# Designing a minibinder against a TPR_1 repeat protein

The target is the tetratricopeptide TPR_1 repeat-containing protein from Hallella multisaccharivorax.

Target sequence: MGNMLLNEKKNTEDALKYFNKVLEYHPDNAVALANIGVAMTKQSNYDDAIIFFAKSIKADSKYANGYHGLALCYYNLQDYQKAFDISQDGLHKSVMSPENPNVYSQLCQLSINSAQHIVKNTDYSEVRNSIIDEL

Starting binder sequence: LSHLSPSERKKARFLQGVKDFLVRGLKEVIAEEEKRLKANPGDEAAKEAIRIYKKHLAQAKALN

Folding the sequences together gives this model.
């Protein structure tokens, strides 16, 4: 049990080293930026992970893993409105990644789970009509 | 509908919008995978994608 947790932390640190080295040579590599975001998510560093996933989307606005990672960060921070909005954006804009061919289904699941939380936790007197109009 | 409070109406409209968007997109991706499967009936990735998308389609239709 303890050795598995230590190995997971070491694997995350090794991934960060590798992808930061990739960024030294290719600063706008969307895959490297997203994988740094994933490593930070595993460390529960969602604020920094959000920065890297946002950079990944800016570098490649069709890279679905950037949208999935960003939406998942906001979901884990319980910002279900942002998680919903970003997952919807990814469903509209992204293409299937060769590295994660199931990312569309992952975005769908985040969108559904986020909507369910929005419904349960939101005072609907404060819900803006604009979110309904977008859908 | 007339029996719903203003708050319940806003909730219903939000959920209907989510439902409509997801249902439309999922039907499109299912149709795309069904084309791939028709062209290659042994495409196991297409079969699995259809299964997953149909699960999410059912979840989207069940939003309330």
């Amino acid at each position: 049990m303890g050795n598995m947790l230590l190995n997971e932390k070491k694997n995350t640190e090794d991934a960060l080293k590798y992808f930061n080295k990739v960024l030294e040579y290719h600063p706008d590599n969307a895959v490297a930026l997203a994988n740094i975001g994933v490593a930070m998510t595993k460390q529960s560093n969602y604020d920094d992970a959000i920065i890297f996933f946002a950079k990944s989307i800016k570098a490649d606005s069709k890279y679905a893993n950037g949208y999935h990672g960003l939406a998942l960060c906001y979901y884990n921070l319980q910002d279900y409105q942002k998680a919903f909005d970003i997952s919807q954006d990814g469903l509209h804009k992204s293409v299937m990644s060769p590295e994660n061919p199931n990312v569309y289904s992952q975005l769908c699941q985040l969108s559904i789970n986020s909507a369910q939380h929005i419904v349960k936790n939101t005072d609907y007197s404060e819900v803006r009509n604009s979110i309904i109009d977008e859908l | 509908l007339s029996h719903l409070s203003p708050s319940e109406r806003k909730k219903a409209r939000f959920l209907q919008g989510v439902k409509d968007f997801l249902v439309r997109g999922l039907k499109e991706v299912i149709a795309e995978e069904e084309k791939r499967l028709k062209a290659n009936p042994g495409d196991e990735a297409a079969k699995e994608a259809i299964r997953i998308y149909k699960k999410h389609l059912a979840q989207a239709k069940a939003l309330n």

Every structure and outcome here is computed, and none has been measured in an assay.

## 1. F14A

The F14A variant is predicted to be a weaker binder than the parent, meaning the best design so far, here the starting one. F14, in the binder's first helix, rests against the target's F84, I118, V119 and Y124. With alanine, the complex can't be modelled reliably. A methyl group probably leaves too much of this hydrophobic patch uncovered.

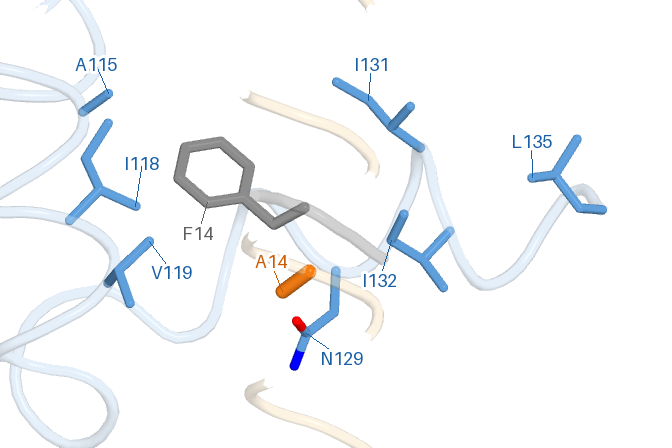
F14A near target A115, I118 and V119, with the old side chain in gray, the new one in orange and target residues in blue. Here and below, any dashes link polar atoms that lie close in one sampled model; some don't hold up in repeat predictions, and the text doesn't count them.

## 2. F14M

With F14M, predicted binding deteriorates. Methionine is hydrophobic and much closer to phenylalanine in size, yet the binder's placement is again uncertain. This suggests that the patch around target F84 and Y124 prefers a flat, rigid ring to a flexible chain.

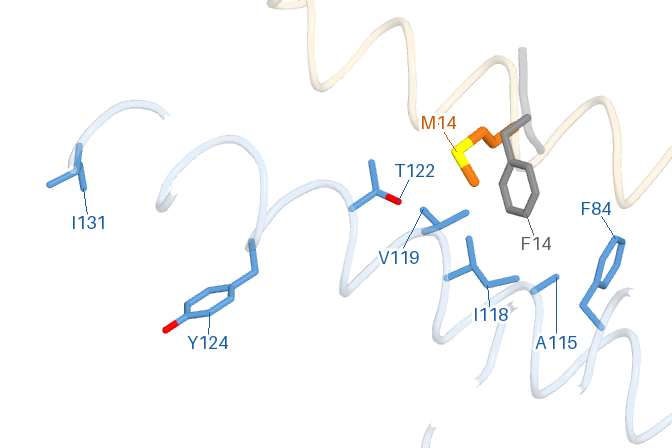
F14M with target F84, I118, V119 and Y124.

## 3. F21V

Against the parent, F21V is predicted to make a poorer binder. F21 lies further along the binder's first helix, against target Q88, L91 and H92. The valine variant has no dependable docking, so I can't trace its contacts, but the shorter side chain may cover less of that surface.

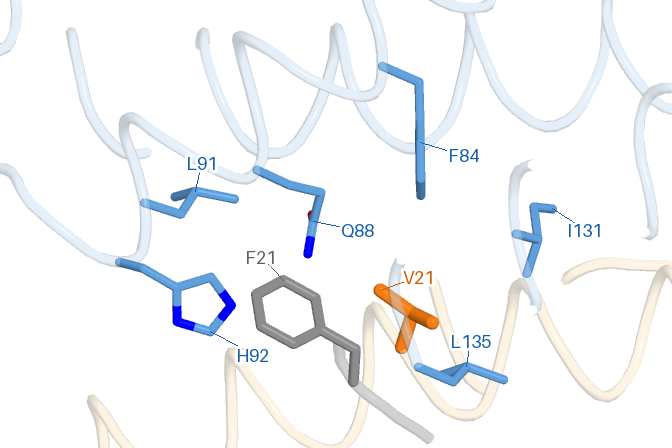
F21V with target Q88, L91 and H92.

## 4. K11I

Given K11I, the variant is expected to fall short of the parent in binding. The binder's K11, in the first helix, leans on target V119. Isoleucine looks like a natural partner for valine, but the modelled arrangement becomes unreliable. Lysine's reach, flexibility or charge may matter more here than extra hydrophobicity.

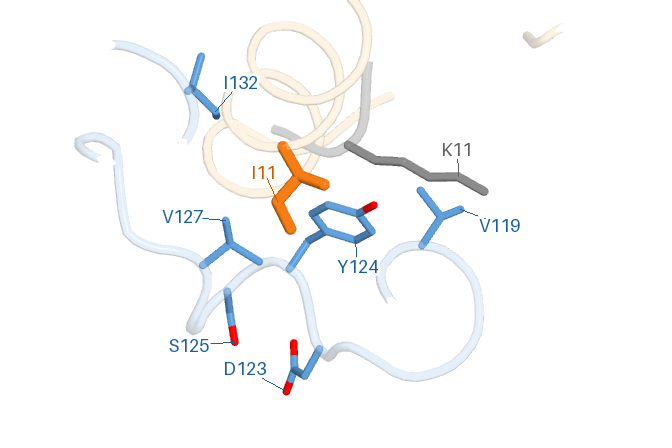
K11I near target V119, D123 and Y124, with the variant laid onto the parent's pose.

## 5. F14T

The F14T variant is a weaker binder than the parent in the prediction, and its position on the target is unresolved. Threonine is small, branched and partly polar, so it is probably a poor substitute for the ring that spans target F84, I118, V119 and Y124.

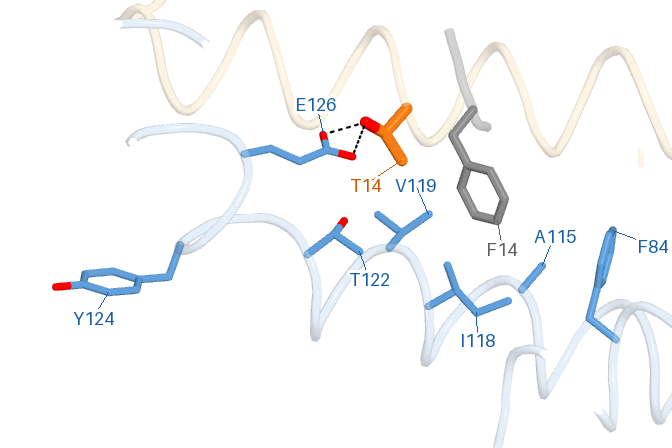
F14T with target F84, I118, V119 and Y124.

## 6. F21T

For F21T, computed binding holds about steady. The binder's T21 only grazes target Q88 and gives up L91 and H92. Elsewhere, binder V29 meets target M96, binder R36 meets target P98, and binder Q59 forms a hydrogen bond to target Q109.

Those gains may offset the missing ring, though the contacts don't explain why threonine allows them when the similarly shaped valine fares worse. With no net advantage, the parent keeps F21.

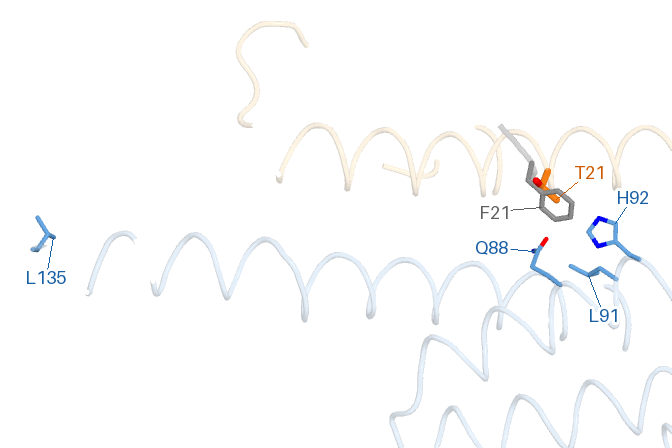
F21T with target Q88, L91 and H92.

## 7. F21L

Relative to the parent, F21L is predicted to give a poorer binder, with no trustworthy model of the complex. Leucine keeps much of the ring's hydrophobic bulk, while the tolerated threonine keeps little. Neither size nor hydrophobicity alone accounts for what works opposite target Q88, L91 and H92.

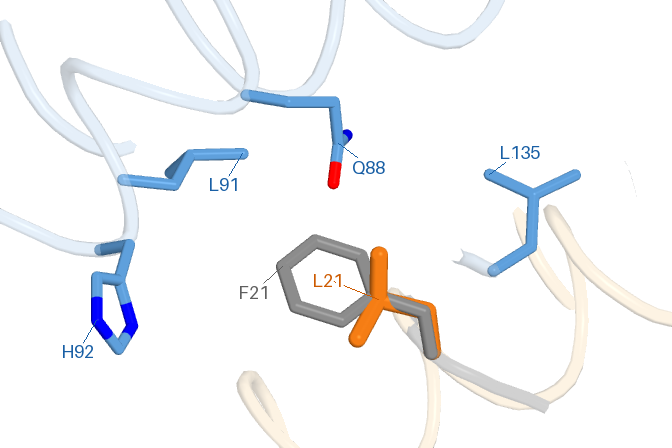
F21L beside target Q88, L91 and H92.

## 8. L15I

With L15I, the variant is expected to roughly equal the parent in binding. Leucine and isoleucine both touch target V119 from the binder's first helix. This contact seems to accept either branching pattern in a nonpolar side chain of this size. L15 stays.

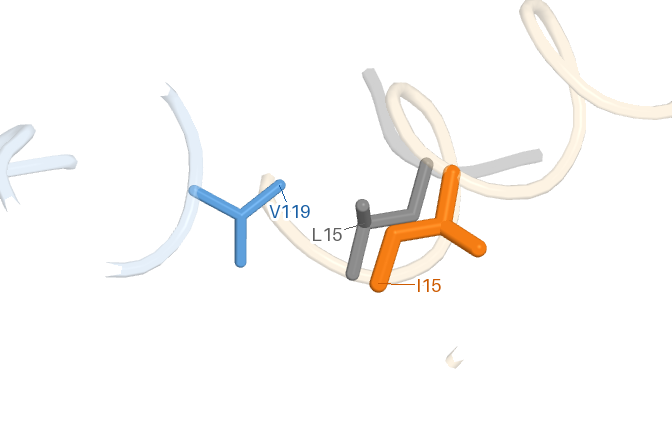
L15I with target V119.

## 9. V18W

The V18W variant is predicted to bind more weakly than the parent. The binder's V18 sits against target F84, a helical turn from binder F14, and with tryptophan the docking becomes doubtful. My reading is that the indole is too large for the space and keeps the helix from seating.

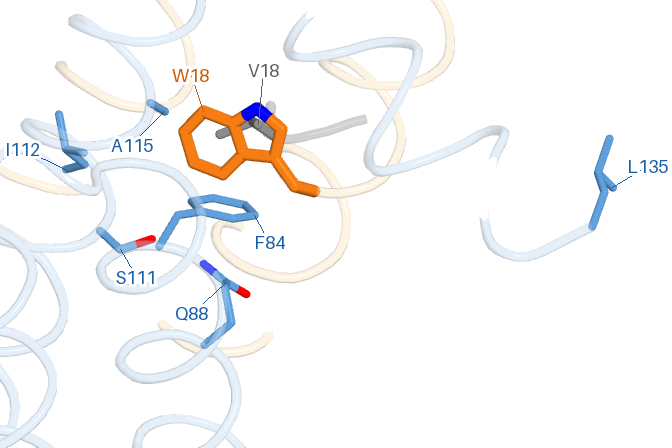
V18W with target F84, S111, I112 and A115.

## 10. R13S

The takeaway for R13S is that predicted binding hardly changes. R13, in the binder's first helix, has no consistent target contact, whereas serine makes a hydrogen bond to target R128. Binder A49 also picks up target P101, while binder F21 loses target H92. The gains and the loss may cancel, and the swap is not kept.

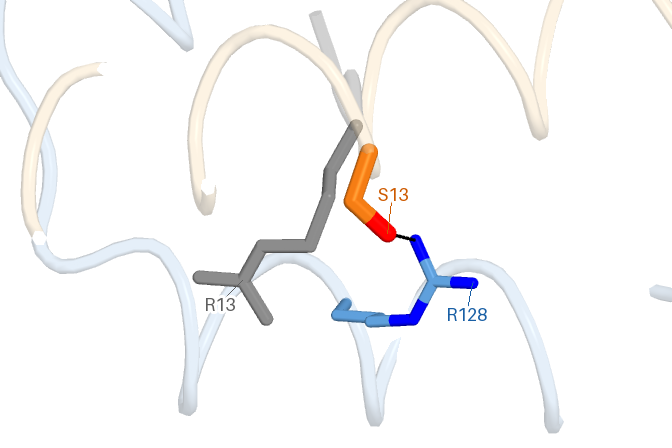
R13S with target R128, with the parent laid onto the variant's pose.

## 11. F14L

Compared with the parent, F14L is predicted to make a poorer binder. Leucine, like alanine, methionine and threonine, leaves the binding geometry uncertain. Since even the large aliphatic side chains fall short, I infer that the aromatic ring itself suits the patch formed by target F84, I118, V119 and Y124.

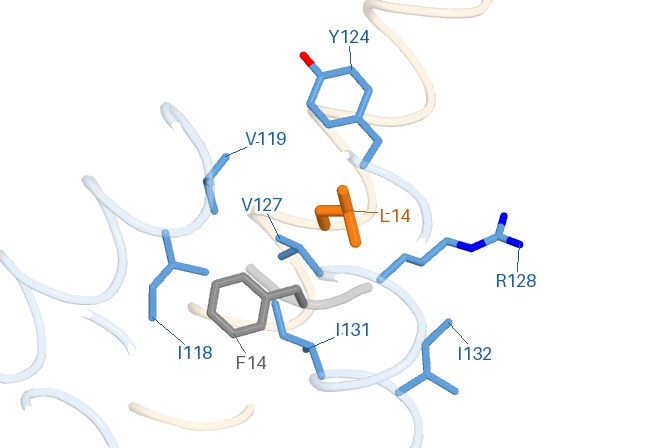
F14L with target I118, V119 and Y124.

## 12. Q59K

Given Q59K, the variant is expected to surpass the parent in binding. Q59, in the binder's second helix, only brushes target Q109, while lysine forms a hydrogen bond to it. The longer, flexible side chain plausibly brings a donor within easier reach of the target's amide. This variant becomes the parent, and K59 is carried forward.

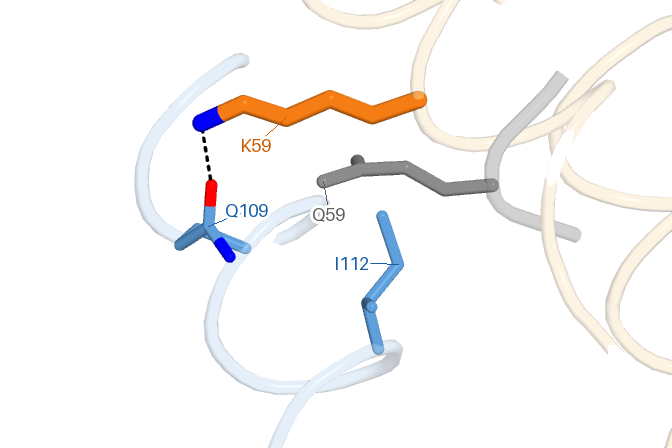
Q59K with target Q109 and I112.

## 13. L26P

The L26P variant is predicted to be a far weaker binder than the parent, and it can't be placed on the target with any certainty. L26 sits within the binder's first helix, against target Y104 and C108. Proline removes leucine's reach and has no backbone NH for helical hydrogen bonding. It probably damages both the contact and the helix that presents it.

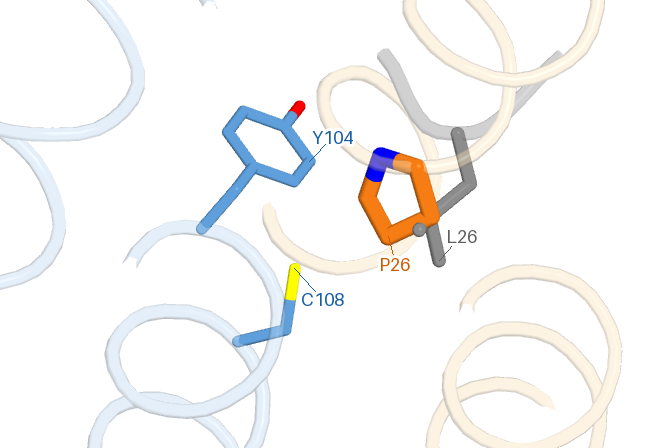
L26P near target Y104 and C108, with the variant laid onto the parent's pose.

## 14. R36Y

With R36Y, computed binding deteriorates. In the parent, binder R36 lies toward the end of the first helix and touches P98 in a target loop. Aromatic rings often stack well on proline, but this variant yields no reliable complex. Arginine's flexibility or positive charge may be useful here, with the acidic target E99 next in the loop.

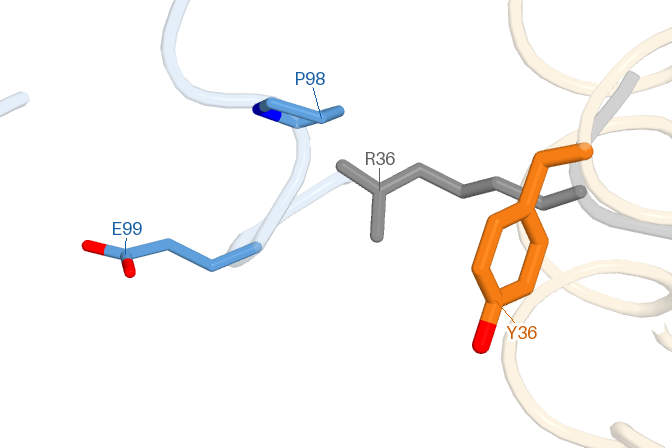
R36Y with target P98 and E99.

## 15. L26M

Against the parent, L26M is predicted to give a poorer binder, again with uncertain docking. Methionine is comfortable in helices and keeps the position hydrophobic, so helix disruption can't be the whole story at binder position 26. Leucine's branched shape probably fits target Y104 and C108 better than either replacement.

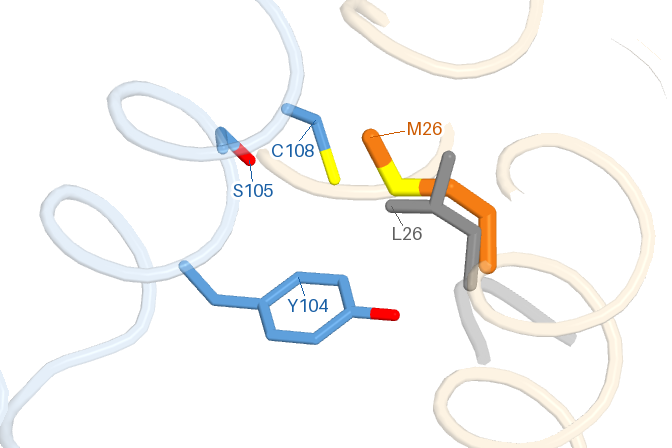
L26M with target Y104, S105 and C108.

## 16. E33L

Given E33L, the variant is expected to fall short of the parent in binding. E33, in the binder's first helix, only skims target P98, and leucine makes fuller contact with it. Binder K10 and F14 also gain target Y124, and binder F21 gains target L135. These added contacts don't explain the decline. Losing glutamate's charge may cost something they don't reveal.

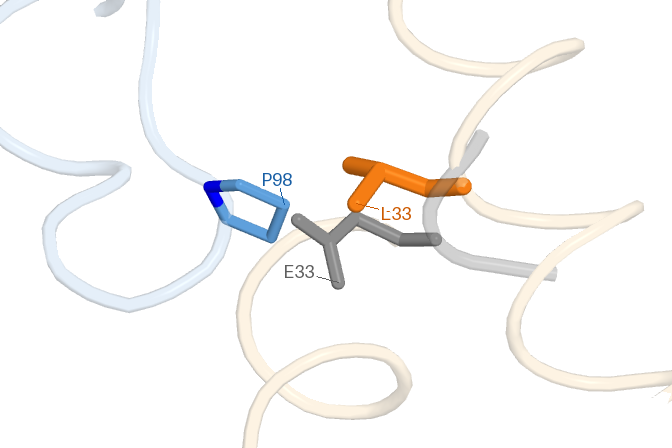
E33L with target P98.

## 17. L22M

The L22M variant is predicted to be a weaker binder than the parent. From the binder's first helix, methionine touches target C108 and I112 just as leucine does, but the neighbouring binder F21 loses target L91 and H92. The longer side chain may shift how the helix sits, so that the cost appears next door.

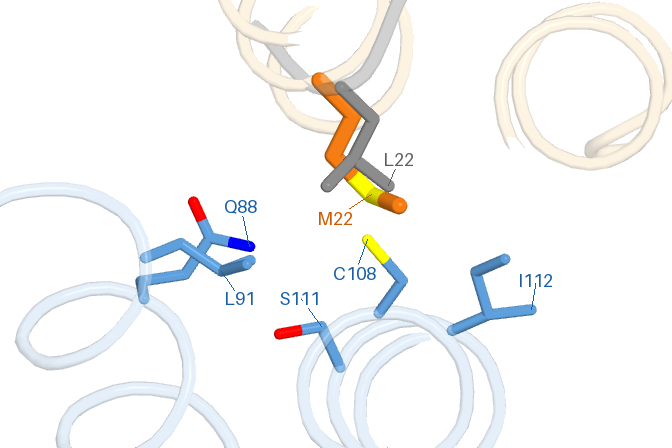
L22M with target L91, C108 and I112.

## 18. H56Q

For H56Q, predicted binding improves greatly. In the parent, H56 in the binder's second helix lies against target S105 and Q109 and hydrogen-bonds to Q109. Glutamine keeps these interactions, adds a hydrogen bond to S105 and reaches target C108. Its flexible amide can both donate and accept, which probably suits these polar neighbours better than a rigid imidazole.

Elsewhere, binder K11 gains a hydrogen bond to the backbone of target V119, and binder I52 meets target P101. Binder K59 loses its bond to target Q109. This variant becomes the parent, carrying both Q56 and K59.

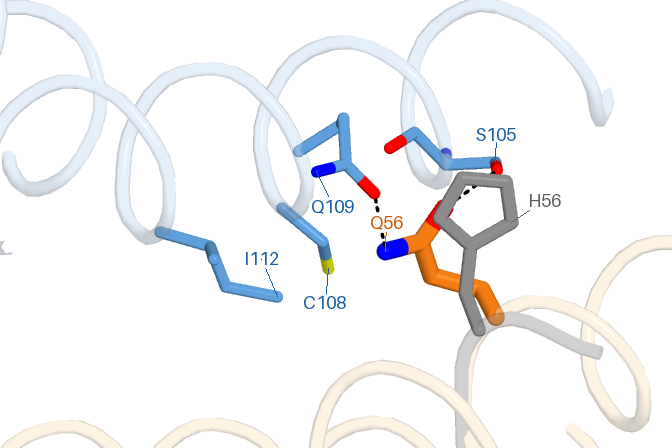
H56Q with target S105, C108 and Q109.

## 19. G25A

G25A is predicted to leave binding essentially unchanged from the parent. Glycine and alanine at this position in the binder's first helix both make only glancing contact with target Y104. Alanine generally favors a helix, but its methyl group seems to add little to this interface, and G25 stays.

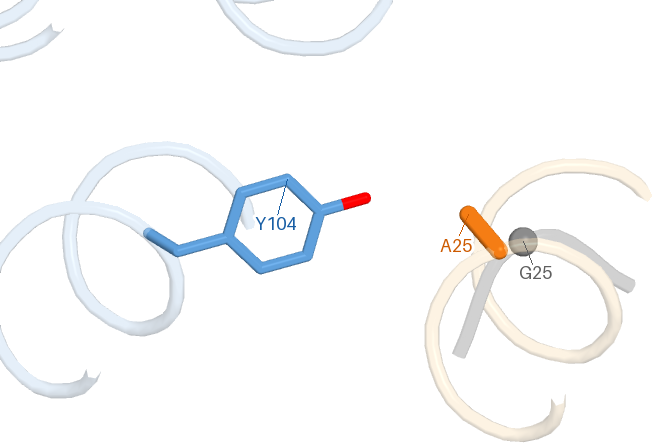
G25A with target Y104.

## The resulting design

The best design combines Q59K and H56Q. It is predicted to bind far better than the starting design, and its interface is modelled with confidence.

Final binder sequence: LSHLSPSERKKARFLQGVKDFLVRGLKEVIAEEEKRLKANPGDEAAKEAIRIYKKQLAKAKALN

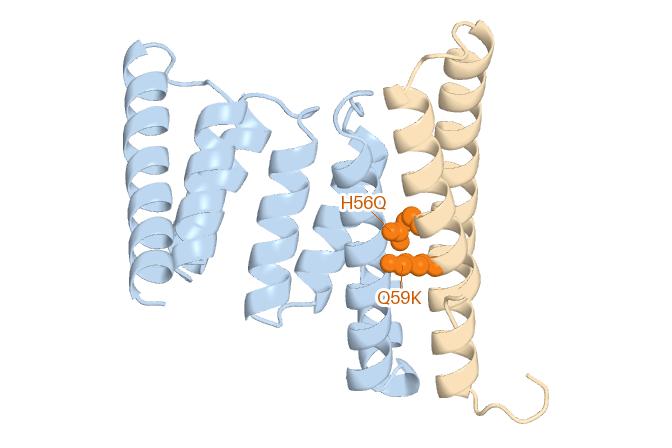
The whole final complex, with the target in pale blue, the binder in pale orange and the side chains that differ from the start as orange spheres.

## What this target wants from a binder

The predictions favor a first helix that lays well-fitted hydrophobic side chains along the target. Binder position 14 wants phenylalanine, against target F84, A115, I118 and V119. Position 15 accepts leucine or isoleucine at target V119, and position 18 prefers compact valine to tryptophan beside target F84 and A115. Leucine is favored at 22, against target C108, S111 and I112, and at 26, against target Y104 and C108. Binder F21 covers target Q88, L91 and H92, although threonine is tolerated there.

Polar side chains complete the modelled interface. Binder Q56 hydrogen-bonds to target S105 and Q109, and binder K11 to the backbone of target V119. Lysine at binder position 59 helps alongside H56, but its contribution alongside Q56 is untested. Binder V29, A49, I52 and Y53 cover the target's P101 and Y104 region, and binder L63 meets target Q116, though none of these is varied.

The predictions argue against proline within the first helix, methionine in place of binder F14, L22 or L26, and valine or leucine at 21. They also discourage trading the binder's charged K11, E33 or R36 for the more hydrophobic residues tried, even where the swap adds contact.